The target was a DUF1090 family protein from Chitinibacteraceae: MKSTLVMMLLLSSCVALAEQYYQADPAKLAQLEAQRCAKLQKENNLINQRLSGNNKPYDIAKMKDRQKVLQADYAKFCTK

The starting antibody Fv, with its heavy and light chains each numbered sequentially: VH: QITLKESGPTLVKPTQTLTLTCTFSGFSSTTPGIAISWIRQPPGKALEWLASIYLEDIKVYNPSLKSRLTVTKDTSKNQVVLTMTNMDPVDTATYYCARSDGYSFDYWGQGTLVTVSS VL: DIQMTQSPSSLSTSVGDRVTITCRASQDISDALAWYQQKPGKAPKLLIYDADTLQSGVASRFSGSGSGTDFTFTISSLQPEDVATYFCQQSWTSPDTFGQGTKLEIK

Predicted starting complex, target first:
């Protein structure tokens, strides 16, 4: 398997990028981290835009919980 | 691996109540941001979202069908149950359960065709 | 409810061609749009979410663009296995709504 248990690397279904073959290339690793952080920021911004609208309680609860996960991931992986 | 599977009757008579069960594995339905939804597709037509359930009891229904739908969850069995009352031939469709992470449906069951006919 | 209108309703083209499918929302949905592939008798498969973000495990020949009301799905070089129906879905506001689909065939 090209990845171990890399749970929070991508917004996708928890399948990690092939990190092992990029371990010896710091510039490529930095590029993958930047891509992940950009995806986290984009989804967070979309949630903020949706929360500014008229939403049902289900949507508000789900959006806020999702946003907590995204913000925790950003703090962990994107603010070294 | 993440899987979902629909089960229930494939033939229902008009006016009867349809009960479908979604059995899932490979993820926790109590994970923040994760919801289970029911979506149907009449033959040759667009998908129609029916209902979603989040956590234990936070639910939302398609307003056009709300009086006919109930969704419930049994977390101990990894199951979500949909009931739809007063079935009619126009309700003939393939019924899917799907997982959402965010607001897109990233994993789907294989679907079950429900035919409503005399 | 937000109506999603896809164009064209069907498309027949050759292996290696660039395929473009459009989706228009009846109101501004920002980037809250996903694209799915569905083969006959199968469940939909998520390809793209948030208008332009590729789902993990999806081939790089698939892409999406647009924001607001007008969205485009592109296959850069059509492959035989891409024969399917493609459709969009908005997630801006409940109820979630789907386009009617575009049937893609190879001639």
């Amino acid at each position: 398997m090209k990845s171990t248990l890399v749970m929070m690397l991508l917004l996708s279904s928890c399948v990690a990028l092939a990190e092992q073959y990029y371990q010896a290339d710091p510039a490529k690793l930095a590029q993958l981290e930047a891509q992940r952080c950009a995806k986290l920021q984009k989804e967070n911004n979309l949630i903020n835009q949706r929360l500014s609208g008229n939403n049902k309680p289900y949507d508000i609860a789900k959006m806020k919980d999702r946003q907590k996960v995204l913000q925790a991931d950003y703090a962990k992986f994107c603010t070294k | 691996q993440i899987t979902l599977k629909e089960s229930g009757p494939t033939l229902v008579k008009p006016t009867q109540t349809l009960t479908l069960t979604c059995t899932f594995s490979g993820f926790s339905s109590t994970t923040p941001g994760i919801a289970i939804s029911w979506i149907r597709q009449p033959p040759g037509k667009a998908l129609e979202w029916l209902a979603s359930i989040y956590l234990e009891d936070i639910k939302v229904y398609n307003p056009s069908l709300k009086s006919r739908l109930t969704v419930t969850k049994d977390t101990s069995k990894n199951q979500v149950v949909l009931t739809m009352t007063n079935m009619d031939p126009v309700d003939t469709a393939t019924y899917y359960c799907a997982r959402s992470d965010g607001y897109s449906f990233d994993y789907w069951g294989q679907g079950t065709l429900v035919t409503v006919s005399s | 409810d937000i109506q999603m209108t896809q164009s064209p309703s069907s498309l027949s083209t050759s292996v290696g061609d660039r395929v473009t499918i459009t989706c228009r929302a009846s109101q501004d949905i920002s980037d809250a749009l996903a694209w799915y592939q569905q083969k006959p008798g199968k469940a939909p498969k998520l390809l793209i979410y948030d208008a332009d973000t590729l789902q993990s495990g999806v081939a790089s020949r698939f892409s999406g663009s647009g924001s607001g009301t007008d969205f485009t799905f592109t296959i850069s070089s059509l492959q035989p296995e891409d024969v399917a129906t493609y459709f969009c879905q908005q997630s801006w506001t409940s109820p979630d709504t789907f386009g009617q689909g575009t049937k893609l065939e190879i001639k």

All structures and effects described here were computed, from predicted complexes assessed at the interface, and none was measured.

The first mutant carried heavy L55Y, in CDR-H2, and was far more likely to bind, by the model. The starting antibody could not be placed reliably on the target, whereas the mutant took up a defined position, with the tyrosine lying against target D65 and hydrogen bonding to it. Leucine has no side-chain donor to offer a carboxylate, so the new bond may have helped settle the complex. This mutant became the parent sequence.

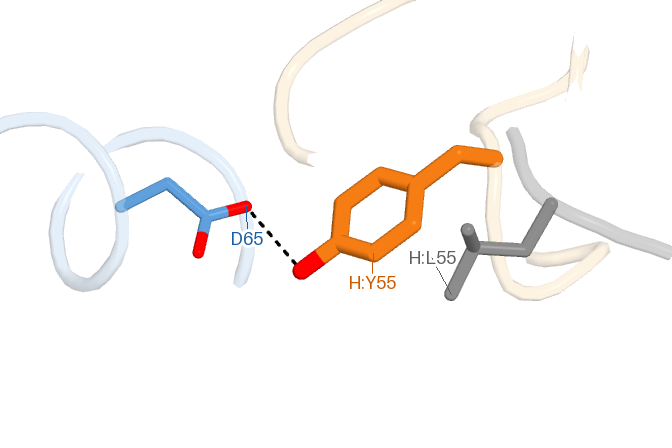
Heavy L55Y beside target D65, with the old binder laid onto the new pose; in the close-ups the old side chain is gray, the new one orange and target residues blue. Each close-up shows one of several predicted models, with close polar atoms joined by dashes; only those that persist from model to model count as bonds in the text.

Heavy I58V, in the same loop, left predicted binding about the same. Valine rested on target P57 and Y58 as isoleucine had, which suggested that either branched hydrocarbon could cover these two rings. The parent sequence kept isoleucine.

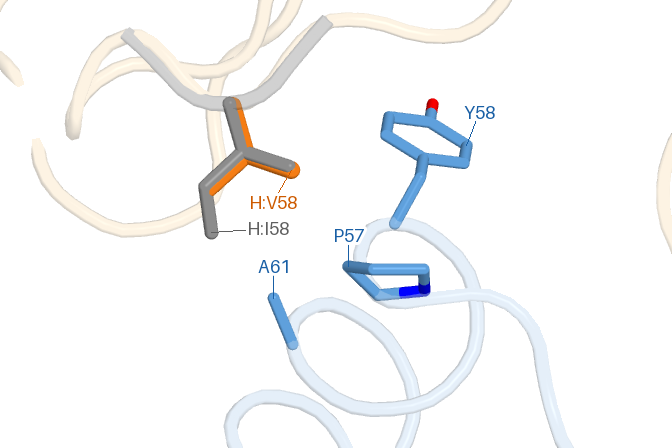
Heavy I58V with target P57, Y58 and A61.

Heavy V60A in CDR-H2, combined with light S91G and W92T in CDR-L3, was predicted to strengthen binding. Heavy A60 still touched target Y58, and light G91 preserved a backbone hydrogen bond to target K62. Light T92 exchanged the tryptophan's packing against target L46 and R50, and its backbone bond to the latter, for a side-chain hydrogen bond to that arginine.

Elsewhere, heavy S52 gained a hydrogen bond to target Y58, light D28 a backbone bond to target R50, and light D31 a salt bridge with target K39, while heavy G102 lost its backbone bond to target K62. The smaller side chains may have let the surfaces readjust, but no single substitution could be credited. All three were carried forward.

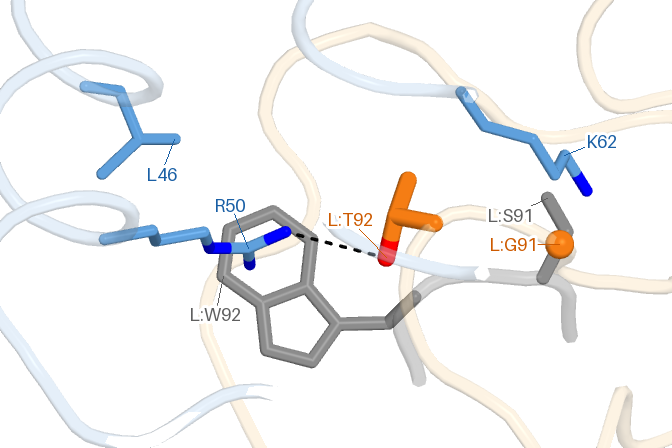
Light W92T and S91G with target L46, R50 and K62.

The next mutant joined heavy Y54E to light T92R and T93N, and by the model it was far less likely to bind. No dependable complex emerged. In the parent sequence, heavy Y54 of CDR-H2 had lain along target Y58, A61, K62 and D65, hydrogen bonding to the aspartate. Light T92 had bonded to target R50, and light T93 had only grazed the target. Glutamate near target D65 and arginine near target R50 could each have replaced a hydrogen bond with repulsion. The substitutions were dropped.

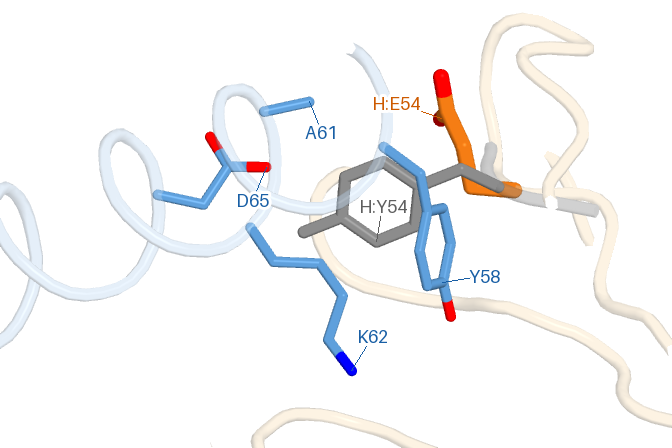
Heavy Y54E, laid onto the parent sequence's pose, with target Y58, A61, K62 and D65.

Heavy G33K, light D28Y and light D96W together were predicted to weaken binding greatly, and they left the antibody's placement uncertain. Heavy G33 in CDR-H1 had just reached target D65, light D96 in CDR-L3 had just reached target K62, and light D28 in CDR-L1 had made a backbone bond to target R50. Three larger side chains may have crowded the interface, and the loss of negative charge probably suited its basic residues poorly. The parent sequence stood.

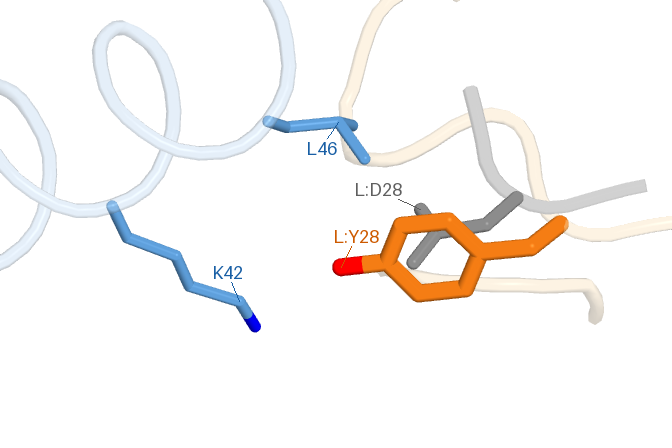
Light D28Y, laid onto the parent sequence's pose, with target K42 and L46.

Light D28L alone made little difference to predicted binding. The backbone bond to target R50 gave way to hydrophobic contact with target L46. The arginine remained engaged, however, as light T92 switched from a side-chain to a backbone bond and light T93 added a hydrogen bond. Gains and losses appeared to balance, and aspartate was retained.

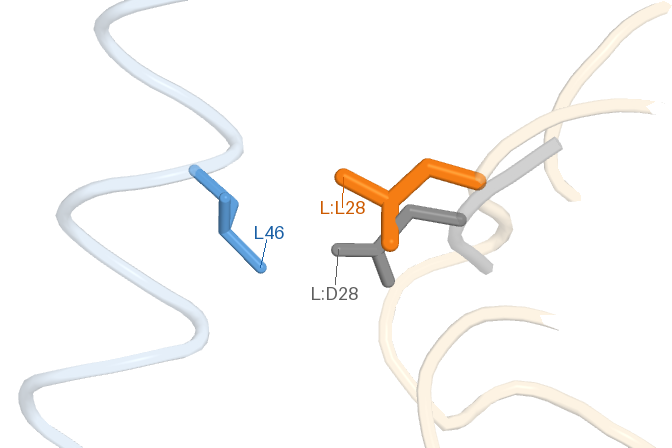
Light D28L beside target L46.

With light D31V, also in CDR-L1, the antibody was about as likely to bind as before, by the model. The salt bridge to target K39 disappeared, and valine only brushed target E43 and R66. The bridge may have been worth little, as is common when an ion pair competes with water. The substitution was not adopted.

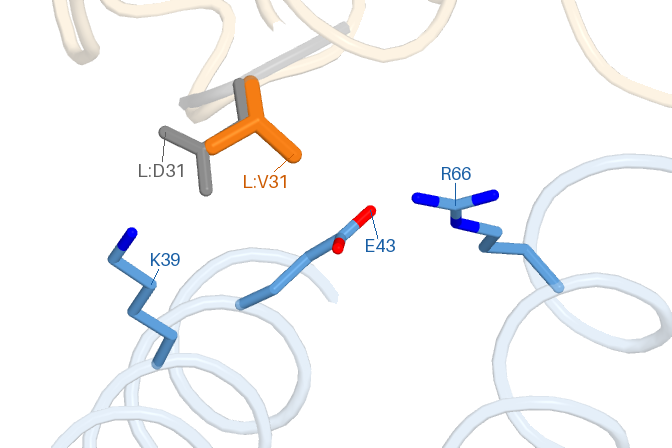
Light D31V with target K39, E43 and R66.

Heavy A35F, in CDR-H1, was predicted to weaken binding sharply. Alanine had scarcely reached target Y58, whereas phenylalanine pressed against both target Y58 and K62. Heavy G102 regained its backbone bond to that lysine, but heavy Y54 lost its packing against target Y58. The contacts alone did not explain so large a penalty; possibly the ring intruded on space that the target helix needed to seat properly. Alanine stayed.

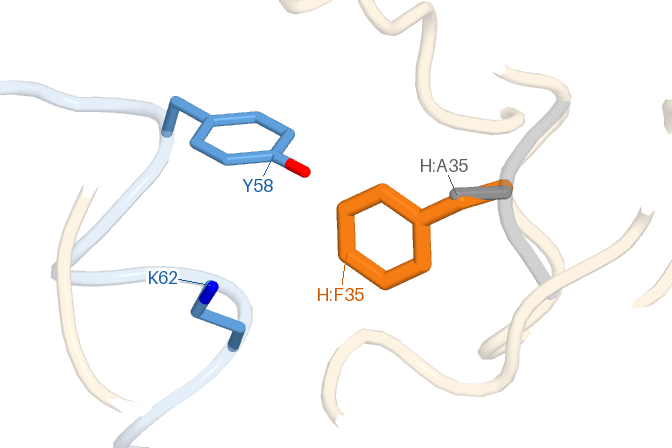
Heavy A35F with target Y58 and K62.

A mutant bearing heavy Y54N with light D31I and T92W was more likely to bind, by the model. Heavy N54 kept only the contact with target Y58 from the tyrosine's broad footprint. Light I31 gave up the salt bridge to target K39 and leaned on target E43. Light W92, in place of threonine's side-chain bond, spread over target L46, I47 and R50 and made a backbone bond to the arginine.

Heavy Y103 in CDR-H3 also left target K62 and gained packing and a hydrogen bond with target E43, and light T93 bonded to target R50. The bonds from heavy S52 to target Y58 and from light D28 to target R50 were lost. An indole suits such an aliphatic patch, but an earlier mutant had improved while losing this same tryptophan, so the benefit could be assigned only to the combination. It became the parent sequence.

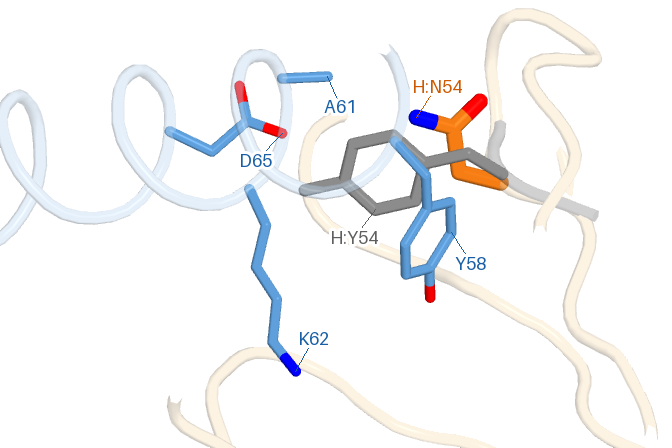
Heavy Y54N with target Y58, A61, K62 and D65.

Combining heavy G33P and Y103I with light S94D made binding much less likely, by the model. Light S94 in CDR-L3 had held target K56 and D59 through both side-chain and backbone hydrogen bonds. Of those bonds, aspartate kept only the backbone one to target D59, and it brought a like charge close to that residue. Heavy I103 touched target K62 and R66 but lacked the tyrosine's bond to target E43, and heavy P33 rested on target D65. The antibody shifted, with light I31 leaving target E43 and light T93 bonding to target D59. Repulsion and the two missing hydroxyls were plausible causes, and the mutant was set aside.

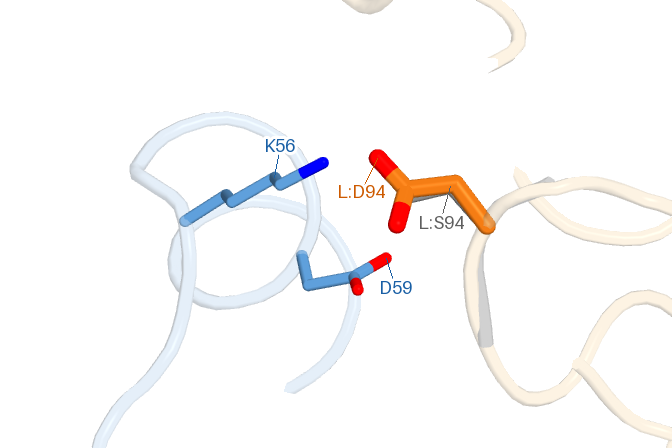
Light S94D with target K56 and D59, the old binder laid onto the new pose.

For heavy Y55L and Y103N with light I31L, the prediction was a severe weakening of binding. In an altered pose, heavy L55 had no consistent partner, and the bond to target D65 was gone. Heavy N103 merely skimmed target K62 instead of engaging target E43 and R66, and light L31 traded packing on target E43 for a glancing contact with target K39. Removing both tyrosines probably cost too much packing and hydrogen bonding at once. None of the three was kept.

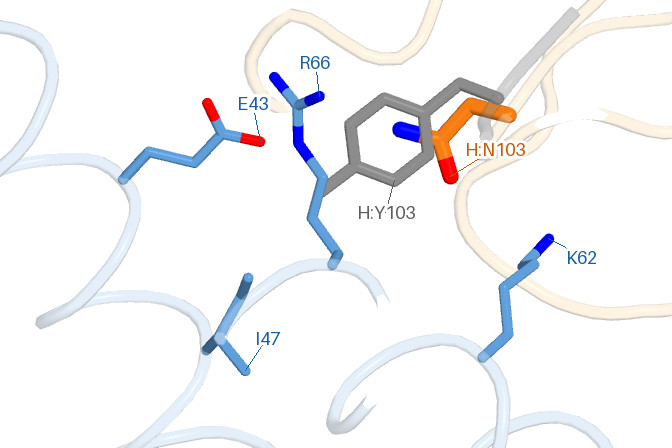
Heavy Y103N with target E43, I47, K62 and R66.

Heavy Y55R, accompanied by light I31F and D50T, was predicted to weaken binding. Heavy R55 formed a salt bridge with target D65 but also approached the positive charge of target K68. Light F31 covered target E43 and L46, while light T50, in CDR-L2, forfeited the salt bridge to target R66 and hardly reached target K39.

As the antibody moved, heavy G33 gained a backbone bond to target D65 and light T53 a hydrogen bond to target K39. However, light D96 lost a salt bridge with target K62, heavy I58 left target P57, and light W92 left target I47. The new contacts apparently did not repay these losses, and the parent sequence was unchanged.

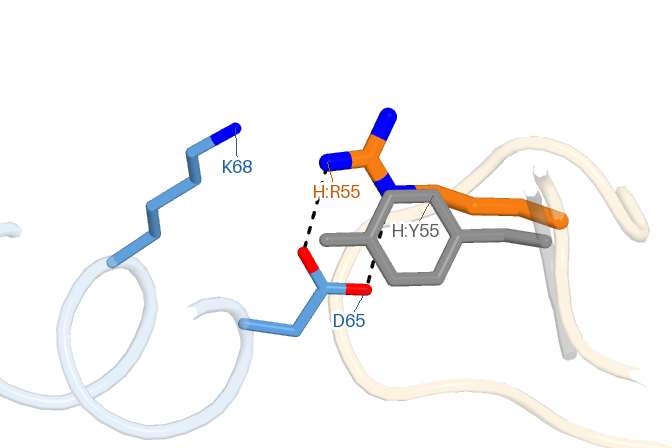
Heavy Y55R with target D65 and K68, the old binder laid onto the new pose.

Light D50E was essentially neutral for predicted binding. Glutamate maintained the salt bridge with target R66, suggesting that this site could accept a carboxylate on a side chain of either length. The parent sequence retained aspartate.

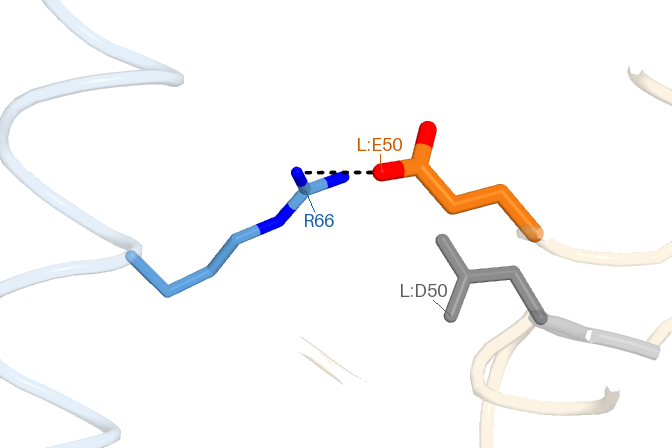
Light D50E beside target R66.

The mutant with heavy Y103E, light S30A and light S94R was less likely to bind, by the model. Heavy E103 paired with target R66, but its charge lay near target E43, to which tyrosine had hydrogen bonded. Light R94 reached target Y58 and K62 and bonded to the backbone of the former, yet of serine's bonds it retained only the backbone one to target D59. Light position 30 stayed marginal, near target L46.

The pose changed as well. Heavy N54 engaged target D65 as heavy Y55 lost its bond there, heavy P32 met target K68, and heavy S52 and I58 lost their packing on target Y58 and P57, respectively. Charged residues seemed poor replacements for hydroxyl groups at sites flanked by both charges, and the mutant was not carried forward.

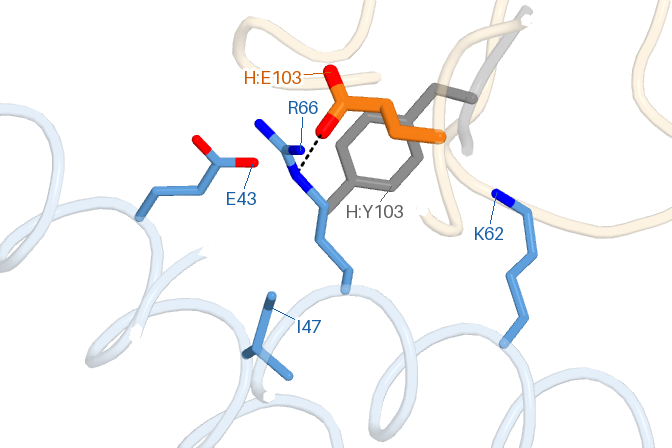
Heavy Y103E with target E43, I47, K62 and R66.

Heavy A60V restored the starting residue with no appreciable change in predicted binding. Both side chains lay against target Y58, so the earlier truncation here had probably contributed little by itself. Alanine remained in the parent sequence.

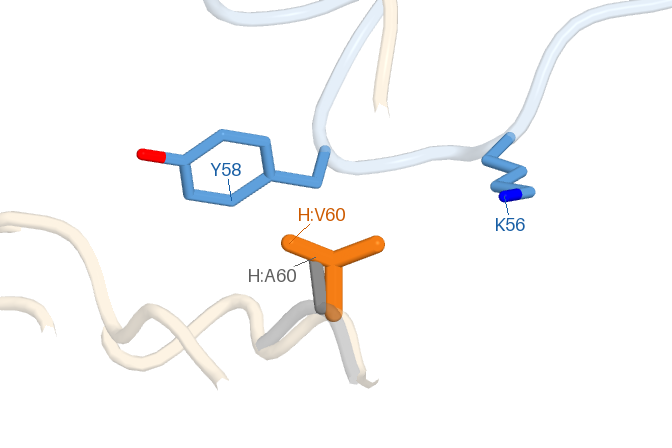
Heavy A60V with target K56 and Y58.

Heavy N54D and Y55S, together with light T93I, left the modelled likelihood of binding about level. Heavy D54 still touched target Y58, and light I93 replaced a hydrogen bond to target R50 with packing. Heavy S55 made no lasting contact, but heavy G33 gained a backbone bond to target D65. That bond or the accompanying substitutions may have compensated for the tyrosine, which was dispensable in this setting. The parent sequence was kept.

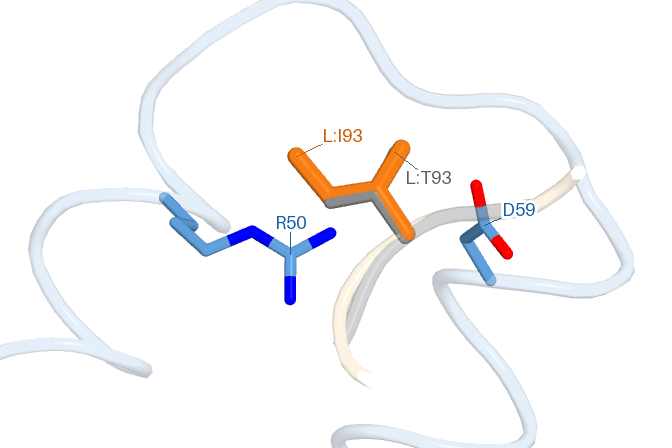
Light T93I with target R50 and D59.

The best design overall was therefore the parent sequence established by heavy Y54N with light D31I and T92W. It differed from the start by heavy Y54N, L55Y and V60A and light D31I and S91G, light position 92 having returned to tryptophan. By the model, it was far more likely to bind than the starting antibody, and its interface was predicted with confidence.

Its sequence was: VH: QITLKESGPTLVKPTQTLTLTCTFSGFSSTTPGIAISWIRQPPGKALEWLASINYEDIKAYNPSLKSRLTVTKDTSKNQVVLTMTNMDPVDTATYYCARSDGYSFDYWGQGTLVTVSS VL: DIQMTQSPSSLSTSVGDRVTITCRASQDISIALAWYQQKPGKAPKLLIYDADTLQSGVASRFSGSGSGTDFTFTISSLQPEDVATYFCQQGWTSPDTFGQGTKLEIK

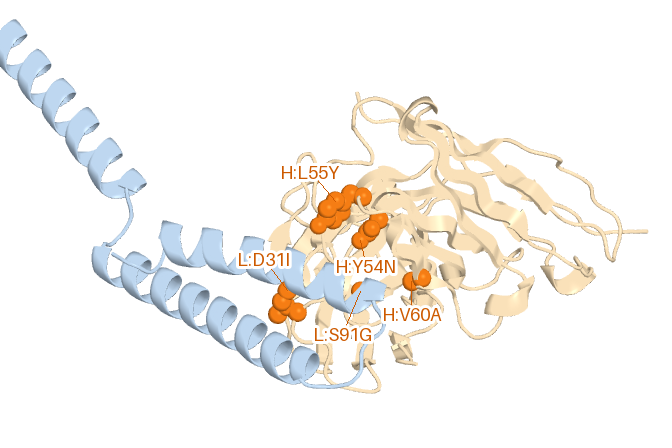
The whole final complex, with the target pale blue, the binder pale orange and the side chains that differ from the start as orange spheres.

Against this largely helical site, the predictions favored a binder that covered two nonpolar patches and matched the charges around them. Heavy S52, N54, I58 and A60 surrounded target Y58, with heavy I58 also reaching target P57, and valine served about equally well at heavy 58 or 60. Light W92 covered target L46, I47 and R50, although threonine had served in another combination. Acidic residues at light 50, 52 and 96 met target R66, K39 and K62, respectively, with either acid accepted at light 50.

Neutral hydrogen-bonding side chains were favored where the target's opposite charges lay close together: heavy Y103 by target E43 and R66, light S94 by target K56 and D59, and heavy Y55 at target D65, near K68. Tyrosine was strongly preferred to leucine at heavy 55, though serine was tolerated alongside other substitutions. Light 28 and 31 were more permissive. The predictions argued against a bulky ring at heavy 35 and, less certainly because the substitutions came in groups, against placing like charges beside target E43, R50, D59, D65 or K68 or removing the acids at light 50 and 96.